Scientist: The surface this binder covers is mostly helical, with hydrophobic patches bordered by charged and polar side chains. It belongs to the ribonuclease VapC from Gammaproteobacteria.

The target sequence is: MESYLLDTNVISRLIDRNDPQHMACKAAVETLIKKSARVCLAPQVLFEFWAVATRPAVNNGLGWTPQITNTHVQSLRKLFAVPSDTPRLLDEWQTLVTRFDVCGKRAHDARLAAFMRIHGIVYLLTLNGRDFQGWGLNVREPETLLN

The starting minibinder, 70 residues long, is: DKQKELADQLKERIKKVIKEENIDPSNEFEVRLLIMLFGPKRLVEEGLSNEDVEKIQDEVFEYIKEKLAQ

The two are predicted to dock like this:
Amino acid sequence: MESYLLDTNVISRLIDRNDPQHMACKAAVETLIKKSARVCLAPQVLFEFWAVATRPAVNNGLGWTPQITNTHVQSLRKLFAVPSDTPRLLDEWQTLVTRFDVCGKRAHDARLAAFMRIHGIVYLLTLNGRDFQGWGLNVREPETLLN
Amino acid sequence: DKQKELADQLKERIKKVIKEENIDPSNEFEVRLLIMLFGPKRLVEEGLSNEDVEKIQDEVFEYIKEKLAQ
């Protein structure tokens, strides 16, 4: 059974029916579910979603209140598995960032990679596959998955 | 009473979208995604608690499953 982690940018497209990538992201997730793949979110993805959703629209957010955002987080937790962070996450992250010389904002991507390693999740579904190259992850983009 | 009216409105909205987009009502992922897309923001804006929003979403999901998915 294959396990996939969804990146925040995929979740953002699922939430917005008017996004040009909405249908591609929806179809990719449906394909995974039809194959009986385990489709997961990390807690980090939900934290990032919250930040985007509550950010003012003029700053590329959704402008939602915390209460509206919370109902959506609850719905996402019903739609997808959300394995827990574990005490090993910091050590695994530190191993990755030192091994691959990770700098700057990519440290947050490395945390997601560490989460995947801890839970044995081998595939990442993301719109920005380039950001994860070279770390031994199996990166998939919605359009590639649908081919 | 208000909650019943809002639940009925959401049921009708989801049914309409299912027909217009030829969605399989037995596809639980698609149905739950539709409910999430059309329900929570409006329901919170109408003054419902998160608990009541969740109850309505579950009610609508079960309604679609029983009435359309056959």

How do they fit together?

Colleague: All the structures and binding effects here are computed, and would take experiments to confirm. The binder's second helix supplies most of the interface. Its Phe29 sits among target Val29, Ile33, Leu79 and Phe80, while Leu37 and Phe38 meet target Arg17. The third helix runs past target Thr71, Ser75 and Lys78.

Scientist: The first mutant takes binder Phe38 to Trp, Pro40 to Val, Glu45 to Lys and Val53 to Arg. Would you keep it or drop it?

Colleague: Drop it; predicted binding suffers badly. Trp38 and Val40 retain their predecessors' partners, and Lys45 gives up a faint contact. Arg53 hydrogen-bonds to target Thr71 where valine packed, while binder Asn50 leaves that threonine and Leu48 loses its backbone bond to target Gln67. The long arginine may crowd this patch, though its effect isn't isolated.

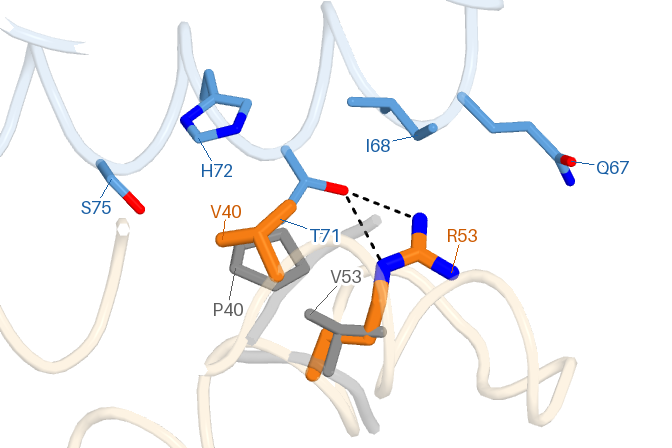
Binder Pro40 to Val and Val53 to Arg near target Thr71 and His72, with old side chains gray, new ones orange and target residues blue. Throughout, dashed lines are the polar contacts of just the one model drawn; the description keeps to bonds found in a majority of the models.

Scientist: Summarise the binding consequence of Arg32 to Lys with Phe38 to Tyr.

Colleague: Enhanced binding is predicted, so this becomes the current lead. Binder Arg32 lay against target Leu79, close to the positive Lys78. The shorter lysine only grazes Leu79 and avoids that like-charge pairing, which may help. Tyr38 still rests on target Arg17. Either swap could be responsible.

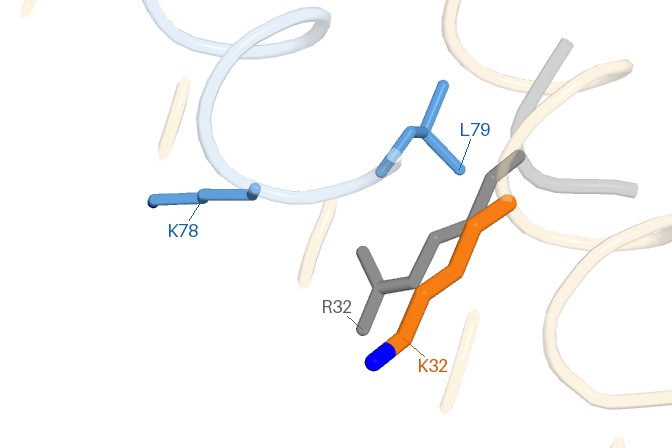
Binder Arg32 to Lys beside target Lys78 and Leu79.

Scientist: Would Phe29 to Tyr, Glu30 to Asp, Leu33 to Phe and Leu37 to Asp hurt how the binder sticks?

Colleague: Yes, they're predicted to hurt severely, and no reliable bound arrangement emerges. In the current lead, Phe29 fills a hydrophobic patch, Leu33 meets target Leu14, and Leu37 reaches target Ile15. Adding a hydroxyl, bulk and a charge along this face of the second helix plausibly spoils the fit.

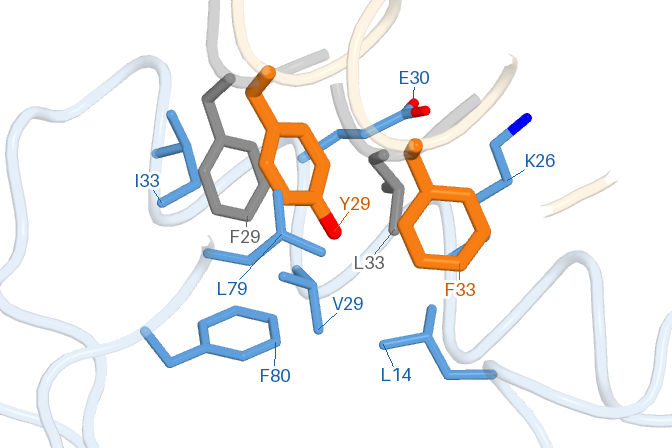
Binder Phe29 to Tyr and Leu33 to Phe, with target Leu14, Val29, Ile33 and Phe80.

Scientist: Is binding preserved, improved or reduced following Glu21 to Val, Leu33 to Ile, Leu37 to Ile and Val44 to Ala?

Colleague: Greatly reduced in the prediction, with the binder's placement uncertain. Valine cannot keep Glu21's salt bridge to target Lys26, and alanine offers less to target Gln67 and Ile68. Isoleucine branches nearer the backbone than leucine, so even those conservative swaps might disturb packing.

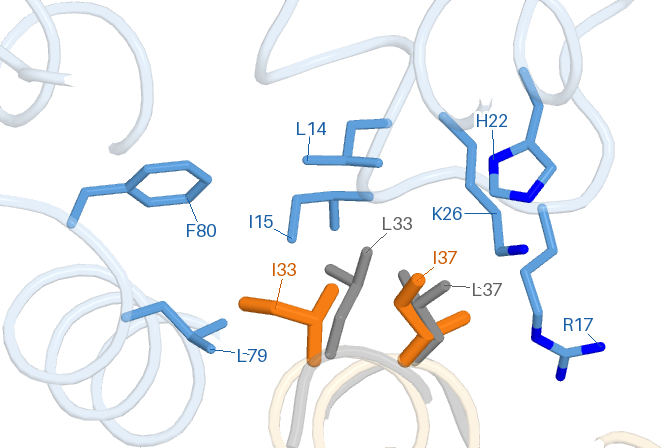
Binder Leu37 to Ile and Leu33 to Ile, overlaid on the earlier design's pose near target Leu14, Ile15 and Arg17.

Scientist: Keep or drop a mutant with Lys32 to Arg, Tyr38 to Ala, Val44 to Gln and Glu45 to Asp?

Colleague: Drop it; expected binding falls sharply, and there is no trustworthy complex to inspect. Ala38 removes the ring that lay on target Arg17, and Gln44 puts a polar group where valine met target Ile68. Losing such packing is a plausible cause.

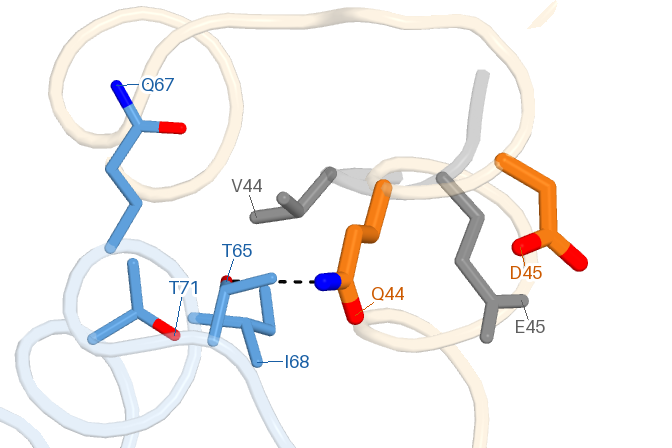
Binder Val44 to Gln and Glu45 to Asp, with target Gln67 and Ile68.

Scientist: What is the consequence of Arg13 to Glu, Lys32 to Leu, Lys41 to Gln and Gln57 to Arg?

Colleague: Much reduced binding, as modelled. Leu32 settles against target Leu79, and Arg57 adds contact with target Thr71 while still bonding to Ser75. But Gln41 leaves target Trp64 and only brushes Ile68, and salt bridges to target Lys26 and Lys34 disappear. The losses may outweigh the additions.

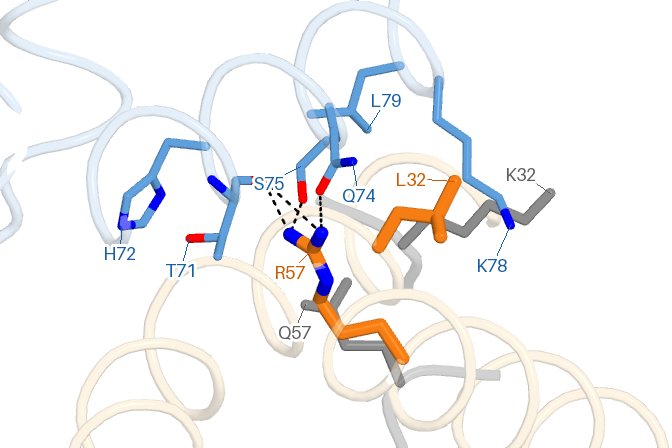
Binder Gln57 to Arg and Lys32 to Leu near target Thr71, Ser75 and Leu79.

Scientist: Would Leu37 to Gln, Tyr38 to Phe, Arg42 to Tyr and Asn50 to Asp hurt?

Colleague: Yes, they're predicted to hurt. Gln37 bonds to target Arg17 and the Leu14 backbone, but gives up leucine's packing on Ile15, His22 and Lys26. Asp50 trades target Gln67 and Thr71 for a bond to Asn70. Phe38 stays on target Arg17, and position 42 remains out of steady contact. Thinner packing could explain the decline.

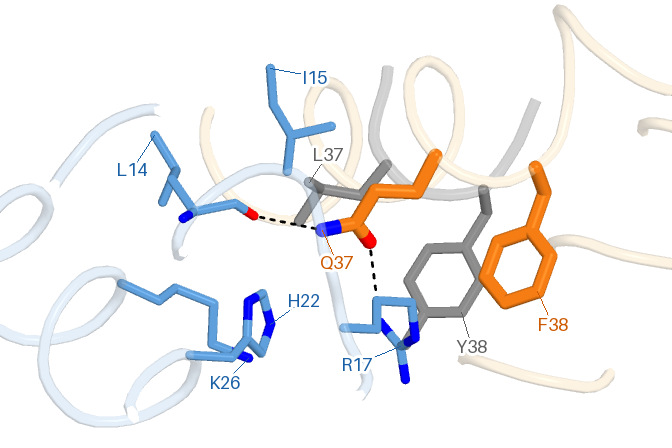
Binder Leu37 to Gln and Tyr38 to Phe near target Leu14 and Arg17.

Scientist: How does binding fare following Leu33 to Val, Leu34 to Asp, Met36 to Asp and Lys41 to Leu?

Colleague: It's predicted to be far weaker, with no dependable docking. Binder Met36 lay among target Ile15, Leu76 and Leu79. Burying aspartate there would strip water from a charge without supplying a partner, a likely cost, though the other swaps may contribute.

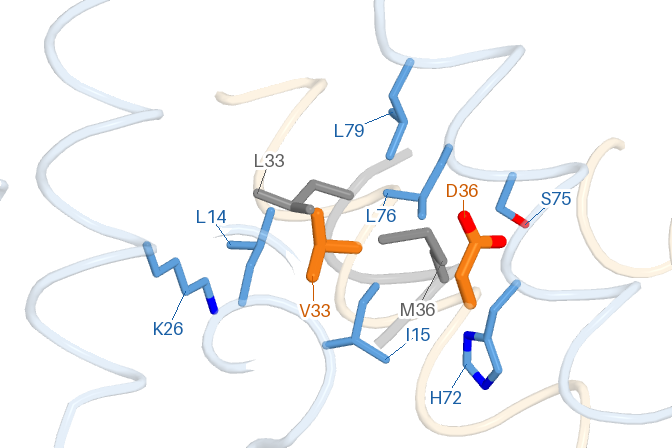
Binder Met36 to Asp and Leu33 to Val, with target Leu14, Ile15, Leu76 and Leu79.

Scientist: Would you keep Leu37 to Asn with Pro40 to Val?

Colleague: Either way; computed binding hardly shifts, so the current lead stays. Asn37 exchanges much of leucine's packing for a hydrogen bond to the target's Leu14 backbone. Val40 touches target Thr71 as well as His72. These gains and losses may cancel.

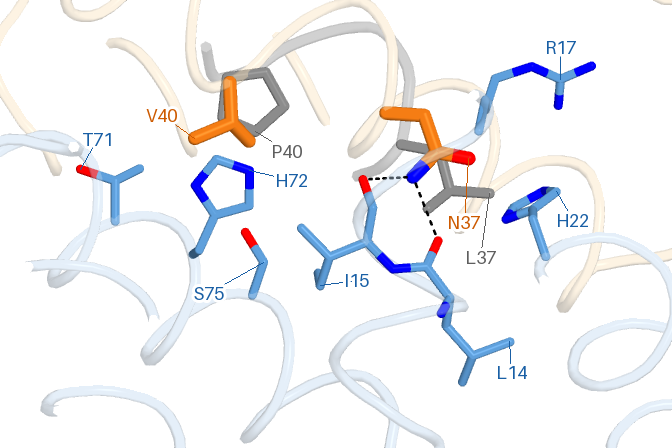
Binder Leu37 to Asn and Pro40 to Val near target Leu14, Arg17, Thr71 and His72.

Scientist: Summarise the effect of Ile18 to Leu, Leu37 to Asn, Pro40 to Val and Asn50 to Val.

Colleague: Enhanced binding in the prediction, and all four enter the current lead. Asn37 and Val40 behave as before. On the third helix, Val50 gives up asparagine's bond to target Gln67 and packs against Thr71 and Gln74, polar residues that also offer carbon surfaces. Leu18 has no lasting target contact. Since the middle pair alone was neutral, the gain seems to need Val50, Leu18 or both.

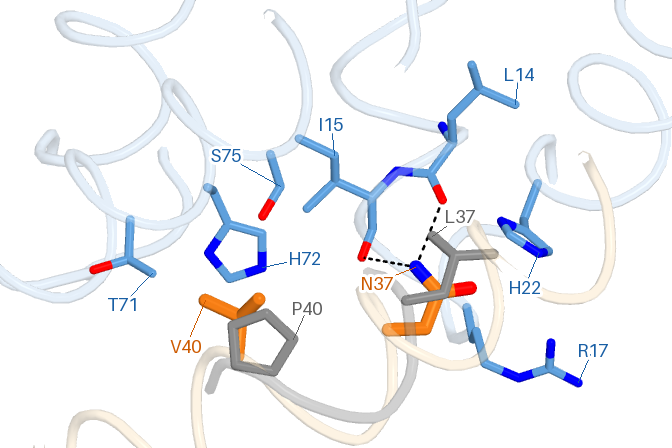
Binder Leu37 to Asn and Pro40 to Val in this mutant, with target Leu14, Arg17, Thr71 and His72.

Scientist: Would Glu30 to Leu with Tyr38 to Val hurt?

Colleague: Yes, weaker binding is expected. Binder Leu30 removes a like-charge pairing with the target's own Glu30, but also the salt bridge to target Lys26. Val38 scarcely reaches target Arg17, where tyrosine both packed and hydrogen-bonded. Either loss could matter.

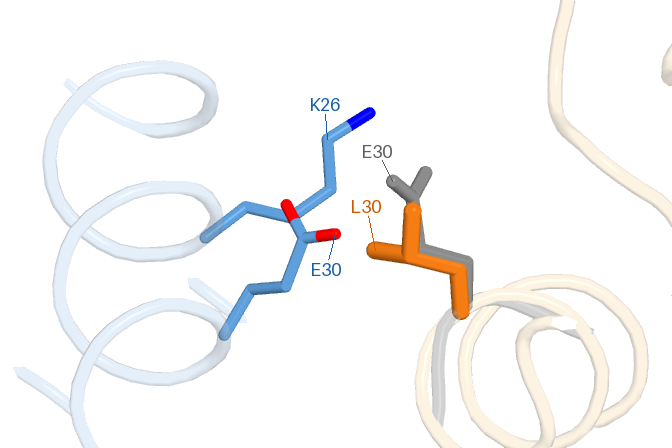
Binder Glu30 to Leu beside target Lys26 and Glu30.

Scientist: Is binding preserved, improved or reduced following Glu21 to Gln and Asn27 to Arg?

Colleague: Roughly preserved, by the prediction, and neither is carried forward. Gln21 replaces a salt bridge to target Arg17 with a hydrogen bond to Lys26. In the binder's loop, Arg27 leaves target Glu30 and leans on Lys34 despite their like charges. This polar edge appears able to rearrange.

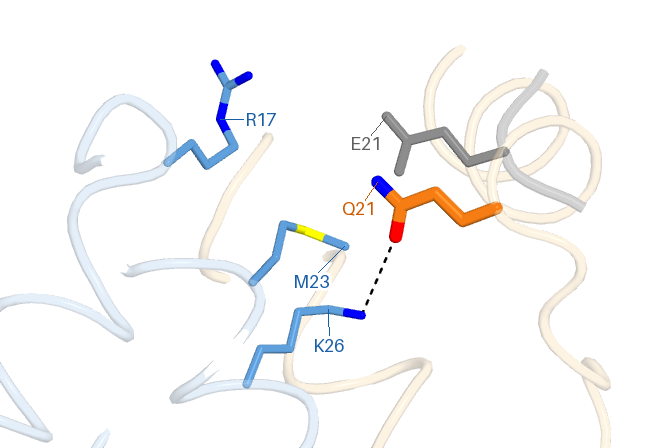
Binder Glu21 to Gln near target Arg17, Met23 and Lys26.

Scientist: Keep or drop Glu30 to Asp, Tyr38 to Phe, Val40 to Ile and Glu54 to Ser?

Colleague: Drop them; modelled binding suffers greatly. Asp30 keeps its salt bridge and Ile40 its neighbours, but Phe38 lacks the hydroxyl for bonding to target Arg17, and Ser54 leaves target Gln74 for Lys78. Binder Asn37 also loses its backbone partner, and Val50 slips off target Thr71. Several small losses may add up.

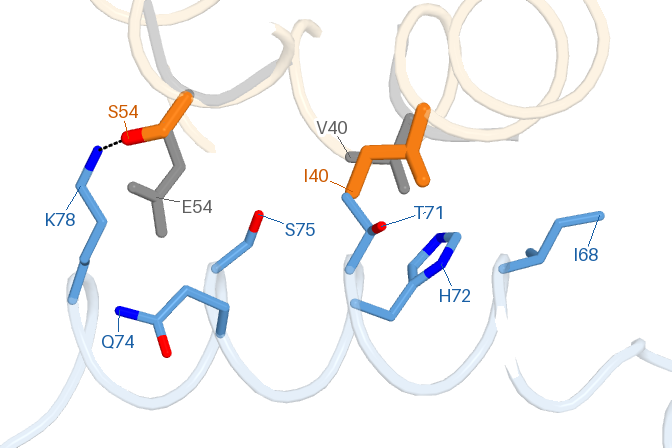
Binder Val40 to Ile and Glu54 to Ser near target Thr71, His72, Gln74 and Lys78.

Scientist: Summarise the consequence of Asp1 to Ser, Lys4 to Gln, Met36 to Ile and Lys41 to Ile.

Colleague: Enhanced binding is predicted, making this the current lead. Binder Lys41 packed only against target Ile68, whereas Ile41 also reaches Trp64 and His72, a patch suited to a nonpolar side chain. Ile36 keeps target Ser75 but loses His72 and Leu76, and the other swaps make no steady contact. Ile41 looks the likeliest contributor, but isn't tested alone.

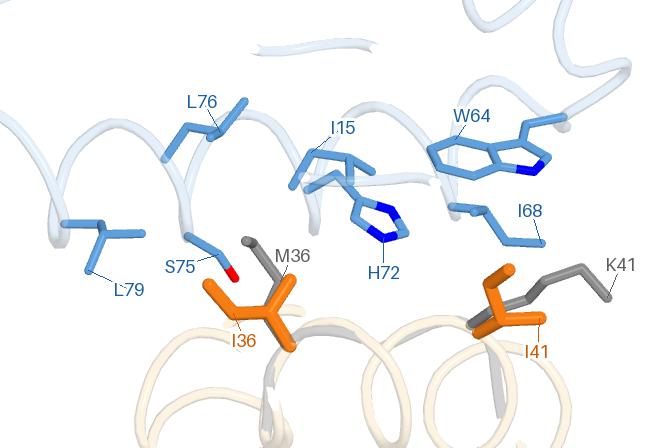
Binder Met36 to Ile and Lys41 to Ile near target Trp64, Ile68, His72 and Ser75.

Scientist: Would Asp8 to Asn, Val40 to Ile, Ile41 to Lys and Glu54 to Ser hurt?

Colleague: Yes, they're predicted to. Lys41 retains target Trp64 and Ile68 but loses His72, and Ser54 again abandons target Gln74. Ile40 keeps the same partners, and Asn8 is off the interface. Ile40 and Ser54 have now appeared together in two setbacks, so restoring lysine can't take all the blame.

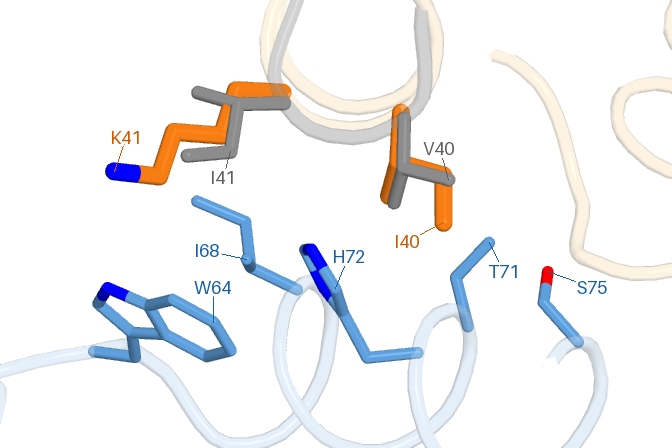
Binder Val40 to Ile and Ile41 to Lys near target Trp64, Ile68 and His72.

Scientist: Is binding preserved, improved or reduced following Leu34 to Trp and Asp58 to Glu?

Colleague: Sharply reduced, as computed. Despite its size, Trp34 only skims target Arg17 and Lys26. Glu58 keeps aspartate's charge yet loses the salt bridge to target Lys78, which binder Glu54 takes up, and Ile41 loses target Trp64. These shifts don't fully explain so large a drop.

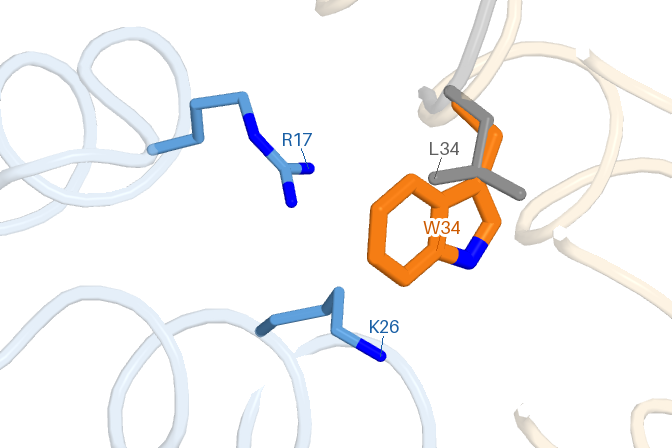
Binder Leu34 to Trp beside target Arg17 and Lys26.

Scientist: Would you keep Leu33 to Phe, Ile41 to Val, Val44 to Ile and Glu54 to Phe?

Colleague: Drop them; predicted binding is far worse. Phe33 reaches target Leu79 and Phe80 while binder Phe29 loses both, suggesting the rings compete for space. The smaller Val41 holds only target Ile68. Phe54 packs more widely but cannot hydrogen-bond to target Gln74, and Ile44 keeps its partners.

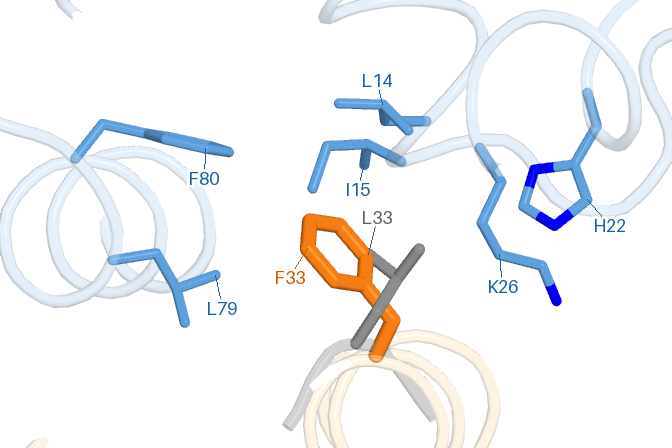
Binder Leu33 to Phe near target Leu14, Leu79 and Phe80.

Scientist: Which design comes out best overall?

Colleague: The current lead, predicted to bind far better than the start. It carries Ser1, Gln4, Leu18, Lys32, Ile36, Asn37, Tyr38, Val40, Ile41 and Val50, and its interface is modelled with confidence.

Its sequence is: SKQQELADQLKERIKKVLKEENIDPSNEFEVKLLIINYGVIRLVEEGLSVEDVEKIQDEVFEYIKEKLAQ

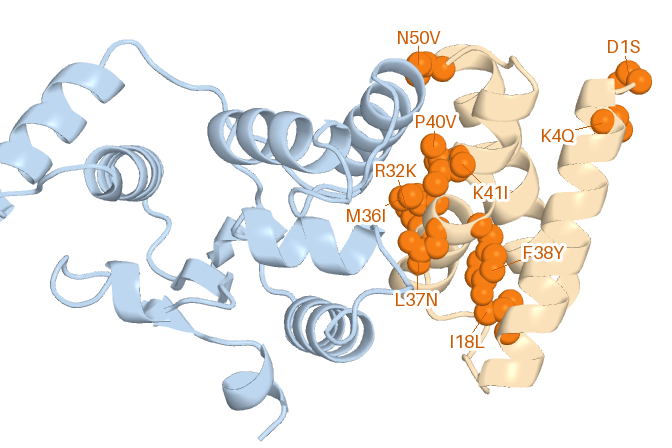
The final complex, with the target pale blue, the binder pale orange and side chains that differ from the start as orange spheres.

Scientist: So what does this target want from a binder?

Colleague: The predictions favor a closely fitted hydrophobic face on the second helix: Phe29 in the patch around target Leu79 and Phe80, Leu33 on target Leu14, and Ile41 against target Trp64, Ile68 and His72. Compact valines at binder positions 40, 44, 50 and 53 surround target Thr71.

Polar partners complete the favored design. Tyr38 packs and bonds with target Arg17, Glu54 bonds to target Gln74, and binder Glu30 and Asp58 pair with target Lys26 and Lys78. Position 37 seems to accept either leucine's packing or asparagine's bond to the target backbone.

Because swaps came in groups, single-position lessons are inferences. Still, the predictions disfavor mutants with aspartate at binder 36 or 37, a small residue at 38, serine at 54, or extra bulk at 33, 34 or 53.